Editing a minibinder against a Zn-ribbon OB-fold protein

The target, a Zn-ribbon domain-containing OB-fold protein from Paraburkholderia, has the sequence: MENILPSRHVDPVGRDTRNQLVLRGAVCCVCRCQVFPFSNVCPSCMGEQMSVEEFPRTGTLYSFTVMHVGPSEWRKPFAVGYVDLTNGVRVFAHLEGSRPLKIGATVELTDDVVPVGADQGVRPLFAFRSVGS

The starting binder, 67 residues long, has the sequence: GKKEEEKIFIELLVPHLEIQLEAAKKKNPEKAIRALKDMVKQIIKQFGLPYDDSELIEFVLDYLIKQ

Computed backbone of the complex, before any changes:
Amino acid sequence: MENILPSRHVDPVGRDTRNQLVLRGAVCCVCRCQVFPFSNVCPSCMGEQMSVEEFPRTGTLYSFTVMHVGPSEWRKPFAVGYVDLTNGVRVFAHLEGSRPLKIGATVELTDDVVPVGADQGVRPLFAFRSVGS
Amino acid sequence: GKKEEEKIFIELLVPHLEIQLEAAKKKNPEKAIRALKDMVKQIIKQFGLPYDDSELIEFVLDYLIKQ
């Protein structure tokens, strides 16, 4: 393998120019495949020219599960699910908030997440929560 | 070794990764593994998982290869 460039470090969350929380994913420069989480290799065309791009902060809840089991340090129960972002990318993430979860509901990105570890210092970087009145 | 409850959590993630990497596995298995490693590192950071990269990567690779 002649390509020895190191993998780039990418924080999966950031702030846009309006100081709004956004996800950071990858878009292939060759085939335009959109990928989250970031990868240096396009899973569609195997190209290695991946651009870091800001992804939408809203989406639709595709599915969810309330877990009563999981990593041993984590408090239970907790909710996780798949969110289809408005750009079509599907993201697996924690689901937060007091509103009932409903498949098809609009959800938004948040970094106001509950610590998951026993020591209260372990936090997910982001979650999604239902948008509501 | 991996704990049973951690295995259940990761099994919710695997179908998504498998679909994304299905074409890659056929075209270039070595690049598919690199993409998987990249994605797993990001997931560890995203969720604050109590593993290092090697532990989770090995578990996911074992699951995907043996399926």

The site combines strands, which carry the target's Met67, Tyr82 and Phe92, with loops, which carry its Pro37 to Glu48 and Val69 to Trp74. The binder meets them mainly with its first two helices. Every structure and outcome here comes from computation rather than experiment.

The first mutant has alanine in place of His16 and leucine in place of Ala24, both in the binder's first helix. Binding with these edits is predicted to improve. His16 lies against the target's Tyr82 and Arg90; alanine gives up Arg90 but stays on Tyr82 and adds a backbone hydrogen bond to it, perhaps because a small side chain lets the helix approach. Leu24 makes no steady contact in this model, whereas Ala24 touches the target's Pro43 and Met46. Neither edit can be credited alone, and both are carried forward.

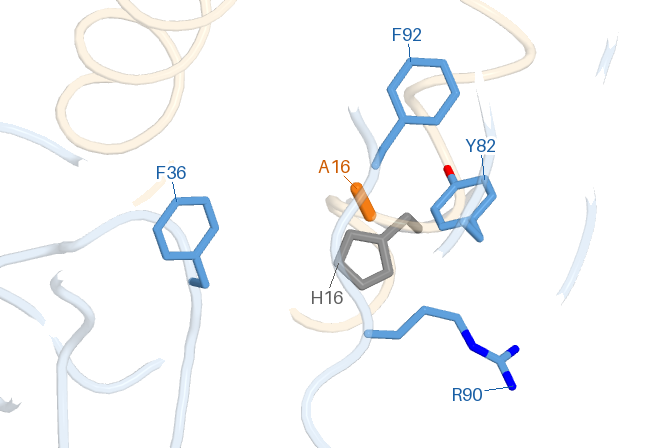
Alanine in place of His16 near the target's Tyr82, Arg90 and Phe92, with the old side chain gray, the new one orange and target residues blue. Here and below, any dashes link polar atoms that lie close in one sampled model; the discussion ignores those that don't recur across predictions.

The next mutant puts histidine in place of Glu6 and arginine in place of Lys27. For binding to the target, the pair is predicted to be beneficial. Glu6 only grazes the target, while histidine rests on its Pro71 and hydrogen-bonds to its Ser72 backbone. Near the other end of the helix, arginine keeps the lysine's contact with the target's Met46 and bonds to its Ser44 backbone, a role that suits the long, donor-rich side chain. Both edits join the running best.

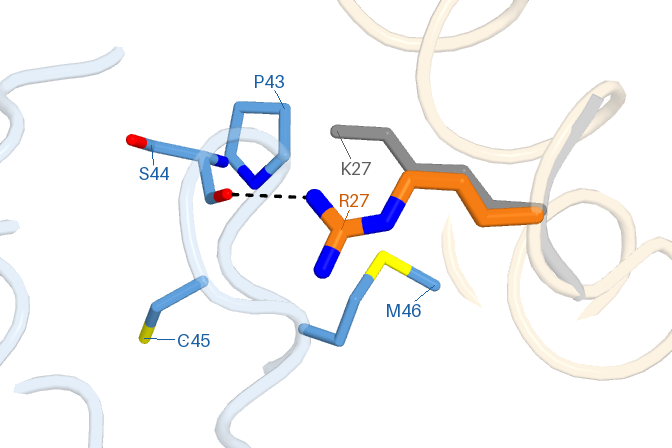
Arginine in place of Lys27, with the target's Ser44 and Met46.

In the second helix, phenylalanine in place of Arg34 and tyrosine in place of Phe47 are predicted to weaken binding greatly. Phe34 trades a salt bridge with the target's Glu48 for packing near its amino terminus. Tyr47 bonds to the target's Phe92 backbone but loses Trp74 and His94, suggesting that the hydroxyl displaces the ring from its aromatic neighbors. Both edits are dropped.

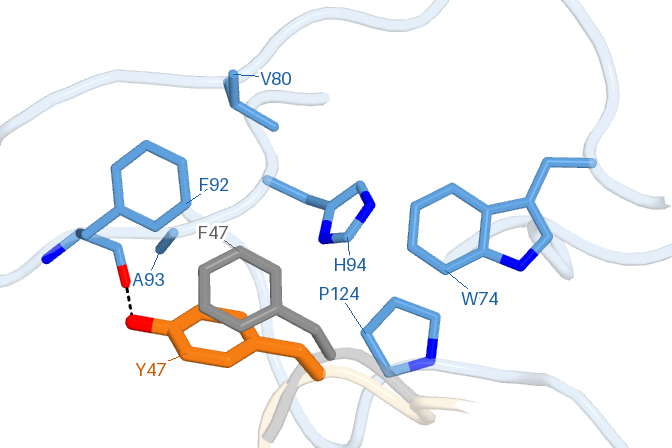
Tyrosine in place of Phe47, with the target's Trp74, Phe92, Ala93 and His94.

Against the running best, lysine in place of Arg34 with glutamate in place of Ile57 is predicted to make a poorer binder. Lysine preserves the bridge to the target's Glu48 and adds packing on Val41. Position 57, in the third helix, has no steady target contact with either side chain. These contacts do not explain the decline, though replacing a hydrophobic residue with a charged one may unsettle the binder's own fold. The pair is set aside.

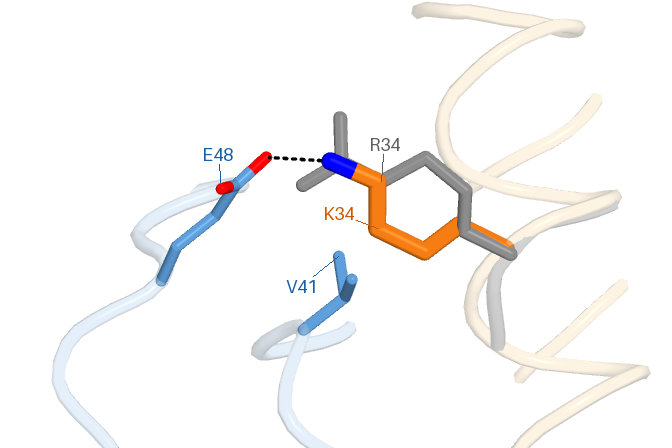
Lysine in place of Arg34, with the target's Val41 and Glu48.

Binding with isoleucine in place of Gln20 and glutamate in place of Ile57 is predicted to worsen sharply. Gln20 reaches from the first helix to the target's Val35 and Pro43, while the shorter, branched isoleucine holds neither. Glu57 again stays off the target, and the binder's Phe9 loses the target's Phe78 and Phe92. Neither edit is kept.

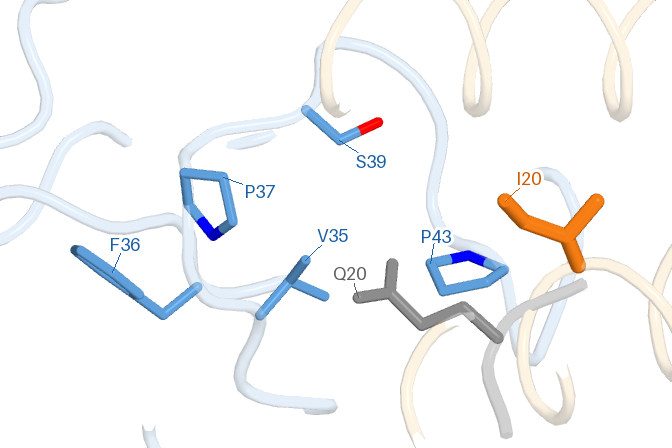
Isoleucine in place of Gln20, with the target's Val35, Phe36 and Pro43.

For binding, methionine in place of Leu24 with aspartate in place of Arg34 is predicted to be strongly detrimental. In the running best, Leu24 now sits on the target's Val41, Pro43 and Met46, and methionine covers the same patch. Aspartate loses the salt bridge and puts a negative charge near the target's Glu48, making it the likelier cause. The mutant is discarded.

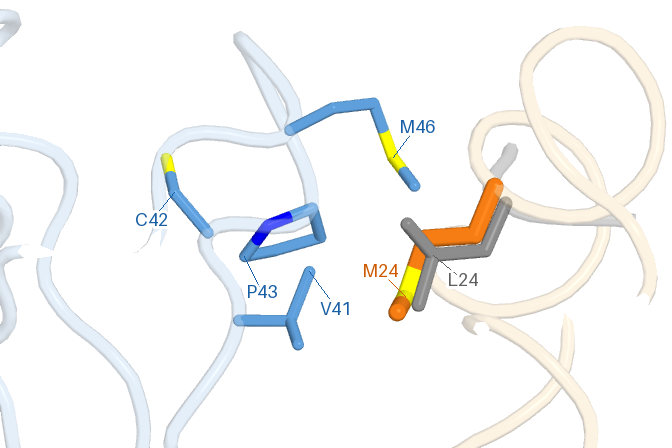
Methionine in place of Leu24, with the target's Val41, Pro43 and Met46.

Tryptophan in place of Glu5 and methionine in place of Leu17, both in the first helix, weaken predicted binding greatly. The indole lies on the target's Val69, Gly70 and Pro71, but the backbone hydrogen bond from Glu5 to Gly70 disappears. The binder's Phe9 also leaves the target's Pro71, Trp74 and Phe78, possibly crowded out. Neither residue at position 17 makes steady contact. The running best stands.

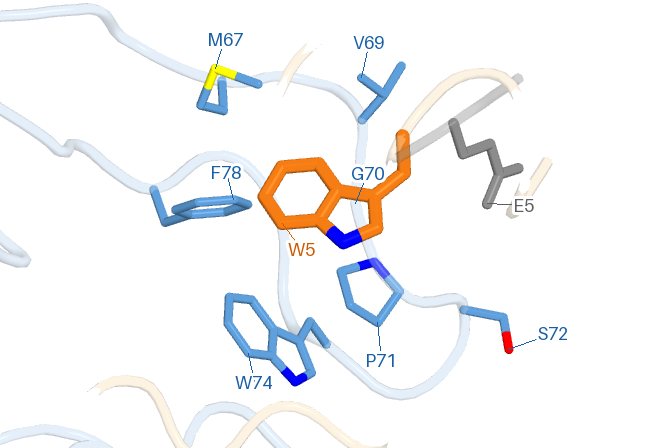
Tryptophan in place of Glu5, with the target's Val69, Gly70, Pro71 and Trp74.

Against the running best, histidine in place of Arg27 with alanine in place of Leu49 is predicted to give a much poorer binder. Histidine loses the target's Ser44 and Met46, and Ala49, in the loop after the second helix, loses its Trp74. Both replacements seem too short to reach, and neither is retained.

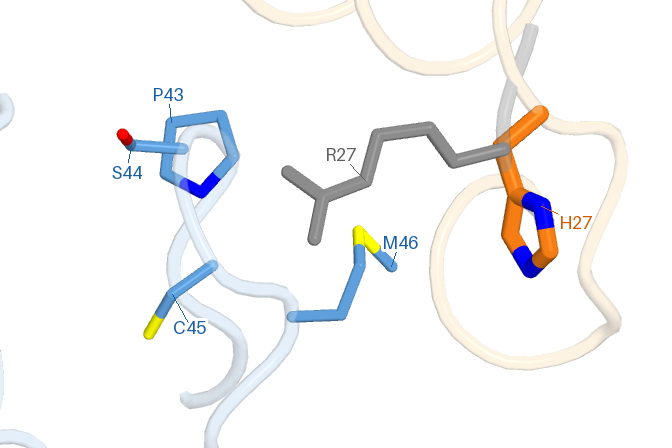
Histidine in place of Arg27, with the target's Ser44 and Met46.

Binding with glutamine in place of Leu12 and serine in place of Gln46 is predicted to worsen greatly. The polar Gln12 keeps the target's Met67 and Tyr82 but loses Thr65 and Phe92. In the second helix, serine retains the glutamine's contacts with the target's Leu125 and Phe126 but not its hydrogen bond to the Phe92 backbone. Both edits thus loosen the hold on Phe92, a plausible cause, and are dropped.

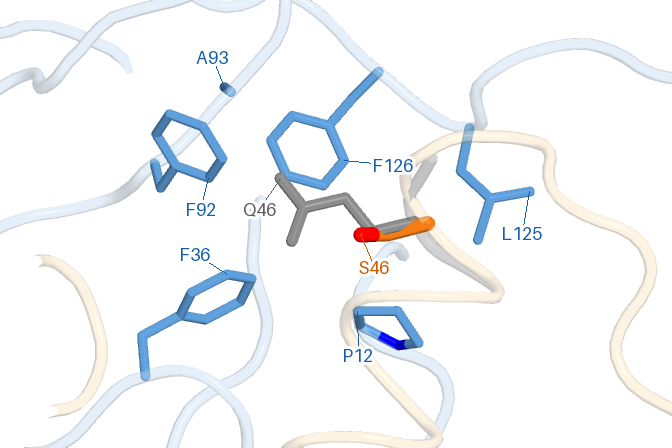
Serine in place of Gln46, with the target's Phe92, Leu125 and Phe126.

For binding, aspartate in place of Pro15 with alanine in place of Asn28 is predicted to be detrimental. Position 15 only brushes the target's Tyr82 either way, and loop position 28 still rests on its Met46. These contacts offer no explanation, although the binder's Leu12, Leu13 and Gln20 each lose a contact. The edits are left behind.

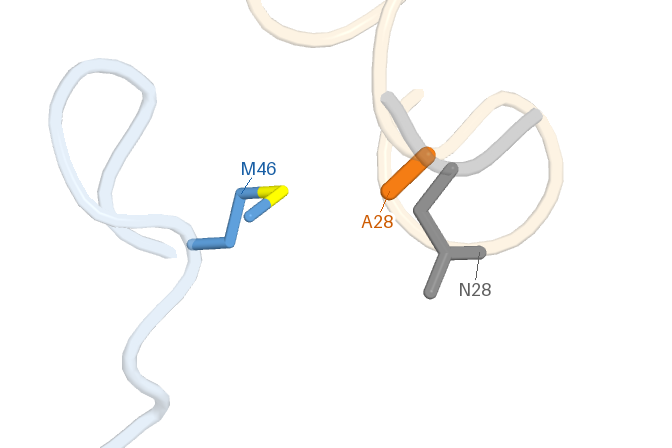
Alanine in place of Asn28, with the target's Met46.

Asparagine in place of Asp38 and serine in place of Ile43, both in the second helix, are expected to weaken binding. Asp38 hydrogen-bonds to the target's Ser39 and Asn40 backbone; the neutral amide, a weaker acceptor, keeps neither bond. The small, polar serine nearly loses the target's Pro37, on which isoleucine rests. Either loss could matter, and neither edit is kept.

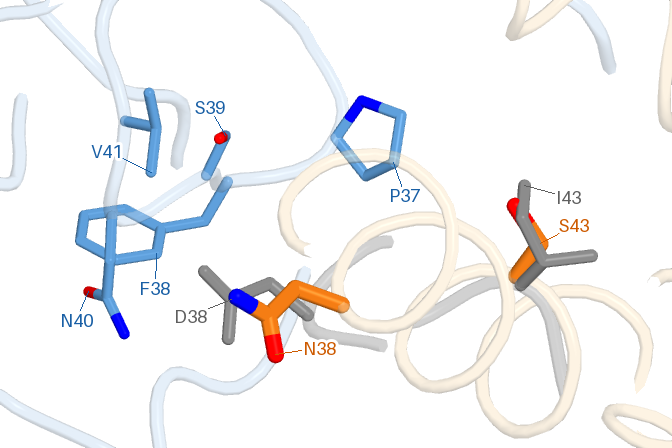
Asparagine in place of Asp38 and serine in place of Ile43, with the target's Pro37, Ser39 and Asn40.

Against the running best, valine in place of Ile8 with alanine in place of Leu12 leaves predicted binding about the same. Valine still covers the target's Met67 and Val69. Alanine gives up Thr65 and Met67 but keeps Phe92 and the backbone bond to Tyr82, so smaller nonpolar residues appear tolerable here. The running best is retained.

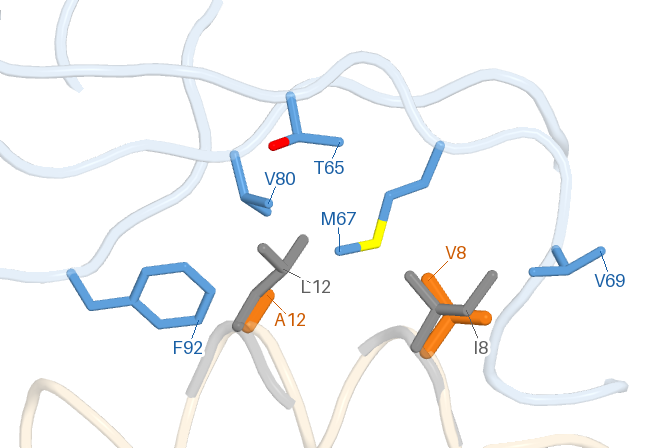
Alanine in place of Leu12 and valine in place of Ile8, with the target's Met67, Val69 and Phe92.

Binding with serine in place of Ala16 and glutamine in place of Arg27 is predicted to worsen. Serine reproduces the alanine's contacts with the target's Tyr82. Glutamine stays on the target's Met46 but misses the Ser44 backbone, which suggests that the arginine's hydrogen bond matters. The mutant is set aside.

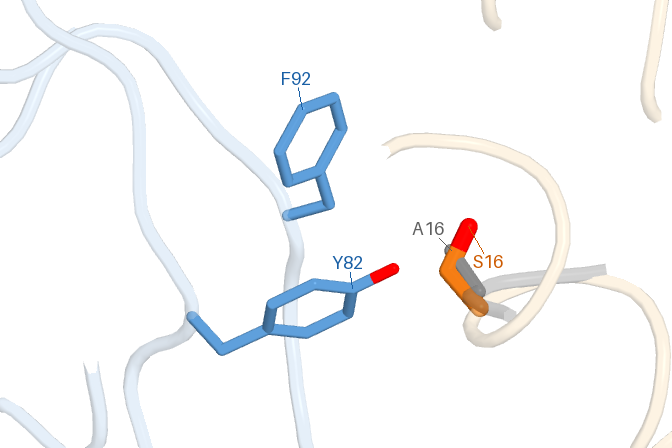
Serine in place of Ala16, with the target's Tyr82 and Phe92.

For binding, lysine in place of Arg34 with leucine in place of Tyr51 is predicted to be beneficial. Lysine keeps the salt bridge and lays its aliphatic stem on the target's Val41 and Glu48. Loop residue Tyr51 scarcely touches the target's Pro71, and leucine makes no steady contact. Since Lys34 fares worse when paired with Glu57, the partner edit evidently matters, and lysine cannot take sole credit. Both edits are carried forward.

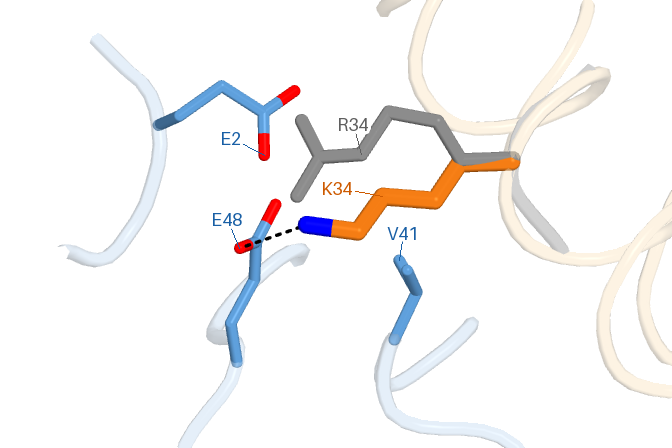
Lysine in place of Arg34, with the target's Val41 and Glu48.

Isoleucine in place of Gln20 and serine in place of Asp38 are predicted to weaken binding. Isoleucine again loses the target's Val35 and Pro43, along with a hydrogen bond that glutamine now makes to the Phe36 backbone. Serine bonds to the target's Asn40 backbone but gives up Ser39. Each edit removes a polar link to this loop, and both are dropped.

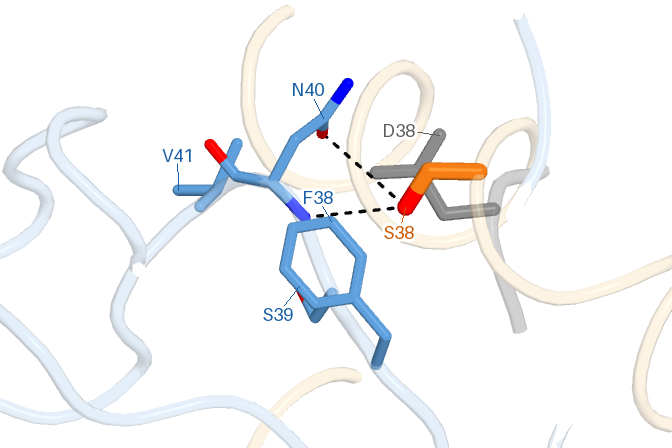
Serine in place of Asp38, with the target's Ser39 and Asn40.

Against the running best, phenylalanine in place of Leu12 with serine in place of Asp38 is predicted to give a poorer binder. The ring keeps the target's Thr65 and Met67 but loses Phe92, perhaps through excess bulk, and Ser38 again misses the target's Ser39. Neither edit is adopted.

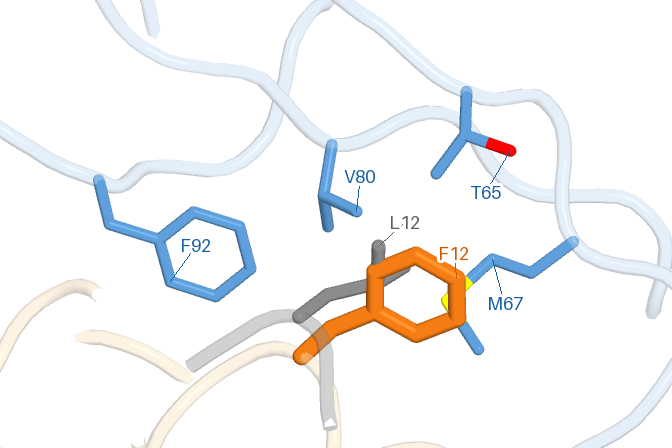
Phenylalanine in place of Leu12, with the target's Thr65, Met67 and Phe92.

The best design overall carries His6, Ala16, Leu24, Arg27, Lys34 and Leu51. It has a confidently modelled interface and is predicted to bind far better than the start. Its sequence is: GKKEEHKIFIELLVPALEIQLEALKKRNPEKAIKALKDMVKQIIKQFGLPLDDSELIEFVLDYLIKQ

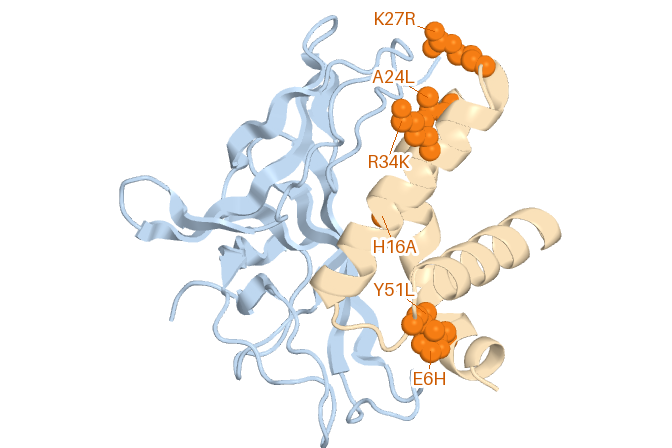
The final complex, with the target pale blue, the binder pale orange and side chains that differ from the start as orange spheres.

For this target, the predictions favor nonpolar binder residues around its Met67, Trp74 and Phe92: phenylalanine at 9 and 47, leucine at 13 and 49, and modest aliphatic side chains at 8 and 12, with alanine at 16 beside the target's Tyr82. Along the target's Phe36 to Glu48 loop, they favor leucine at 24 and isoleucine at 43 for packing, Gln20, Arg27 and Asp38 for hydrogen bonds, and a positive charge at 34. The binder's Gln46 ties into the target's Phe92 backbone, and its His6 rests on Pro71.

Because the edits come in pairs, the warnings are inferences. The predictions argue against shortening the binder's hydrogen-bonding side chains at 20, 27, 38 and 46, removing the positive charge at 34, placing tryptophan at 5, glutamine or phenylalanine at 12 or tyrosine at 47, and introducing glutamate at 57, even though that position makes no steady contact with the target.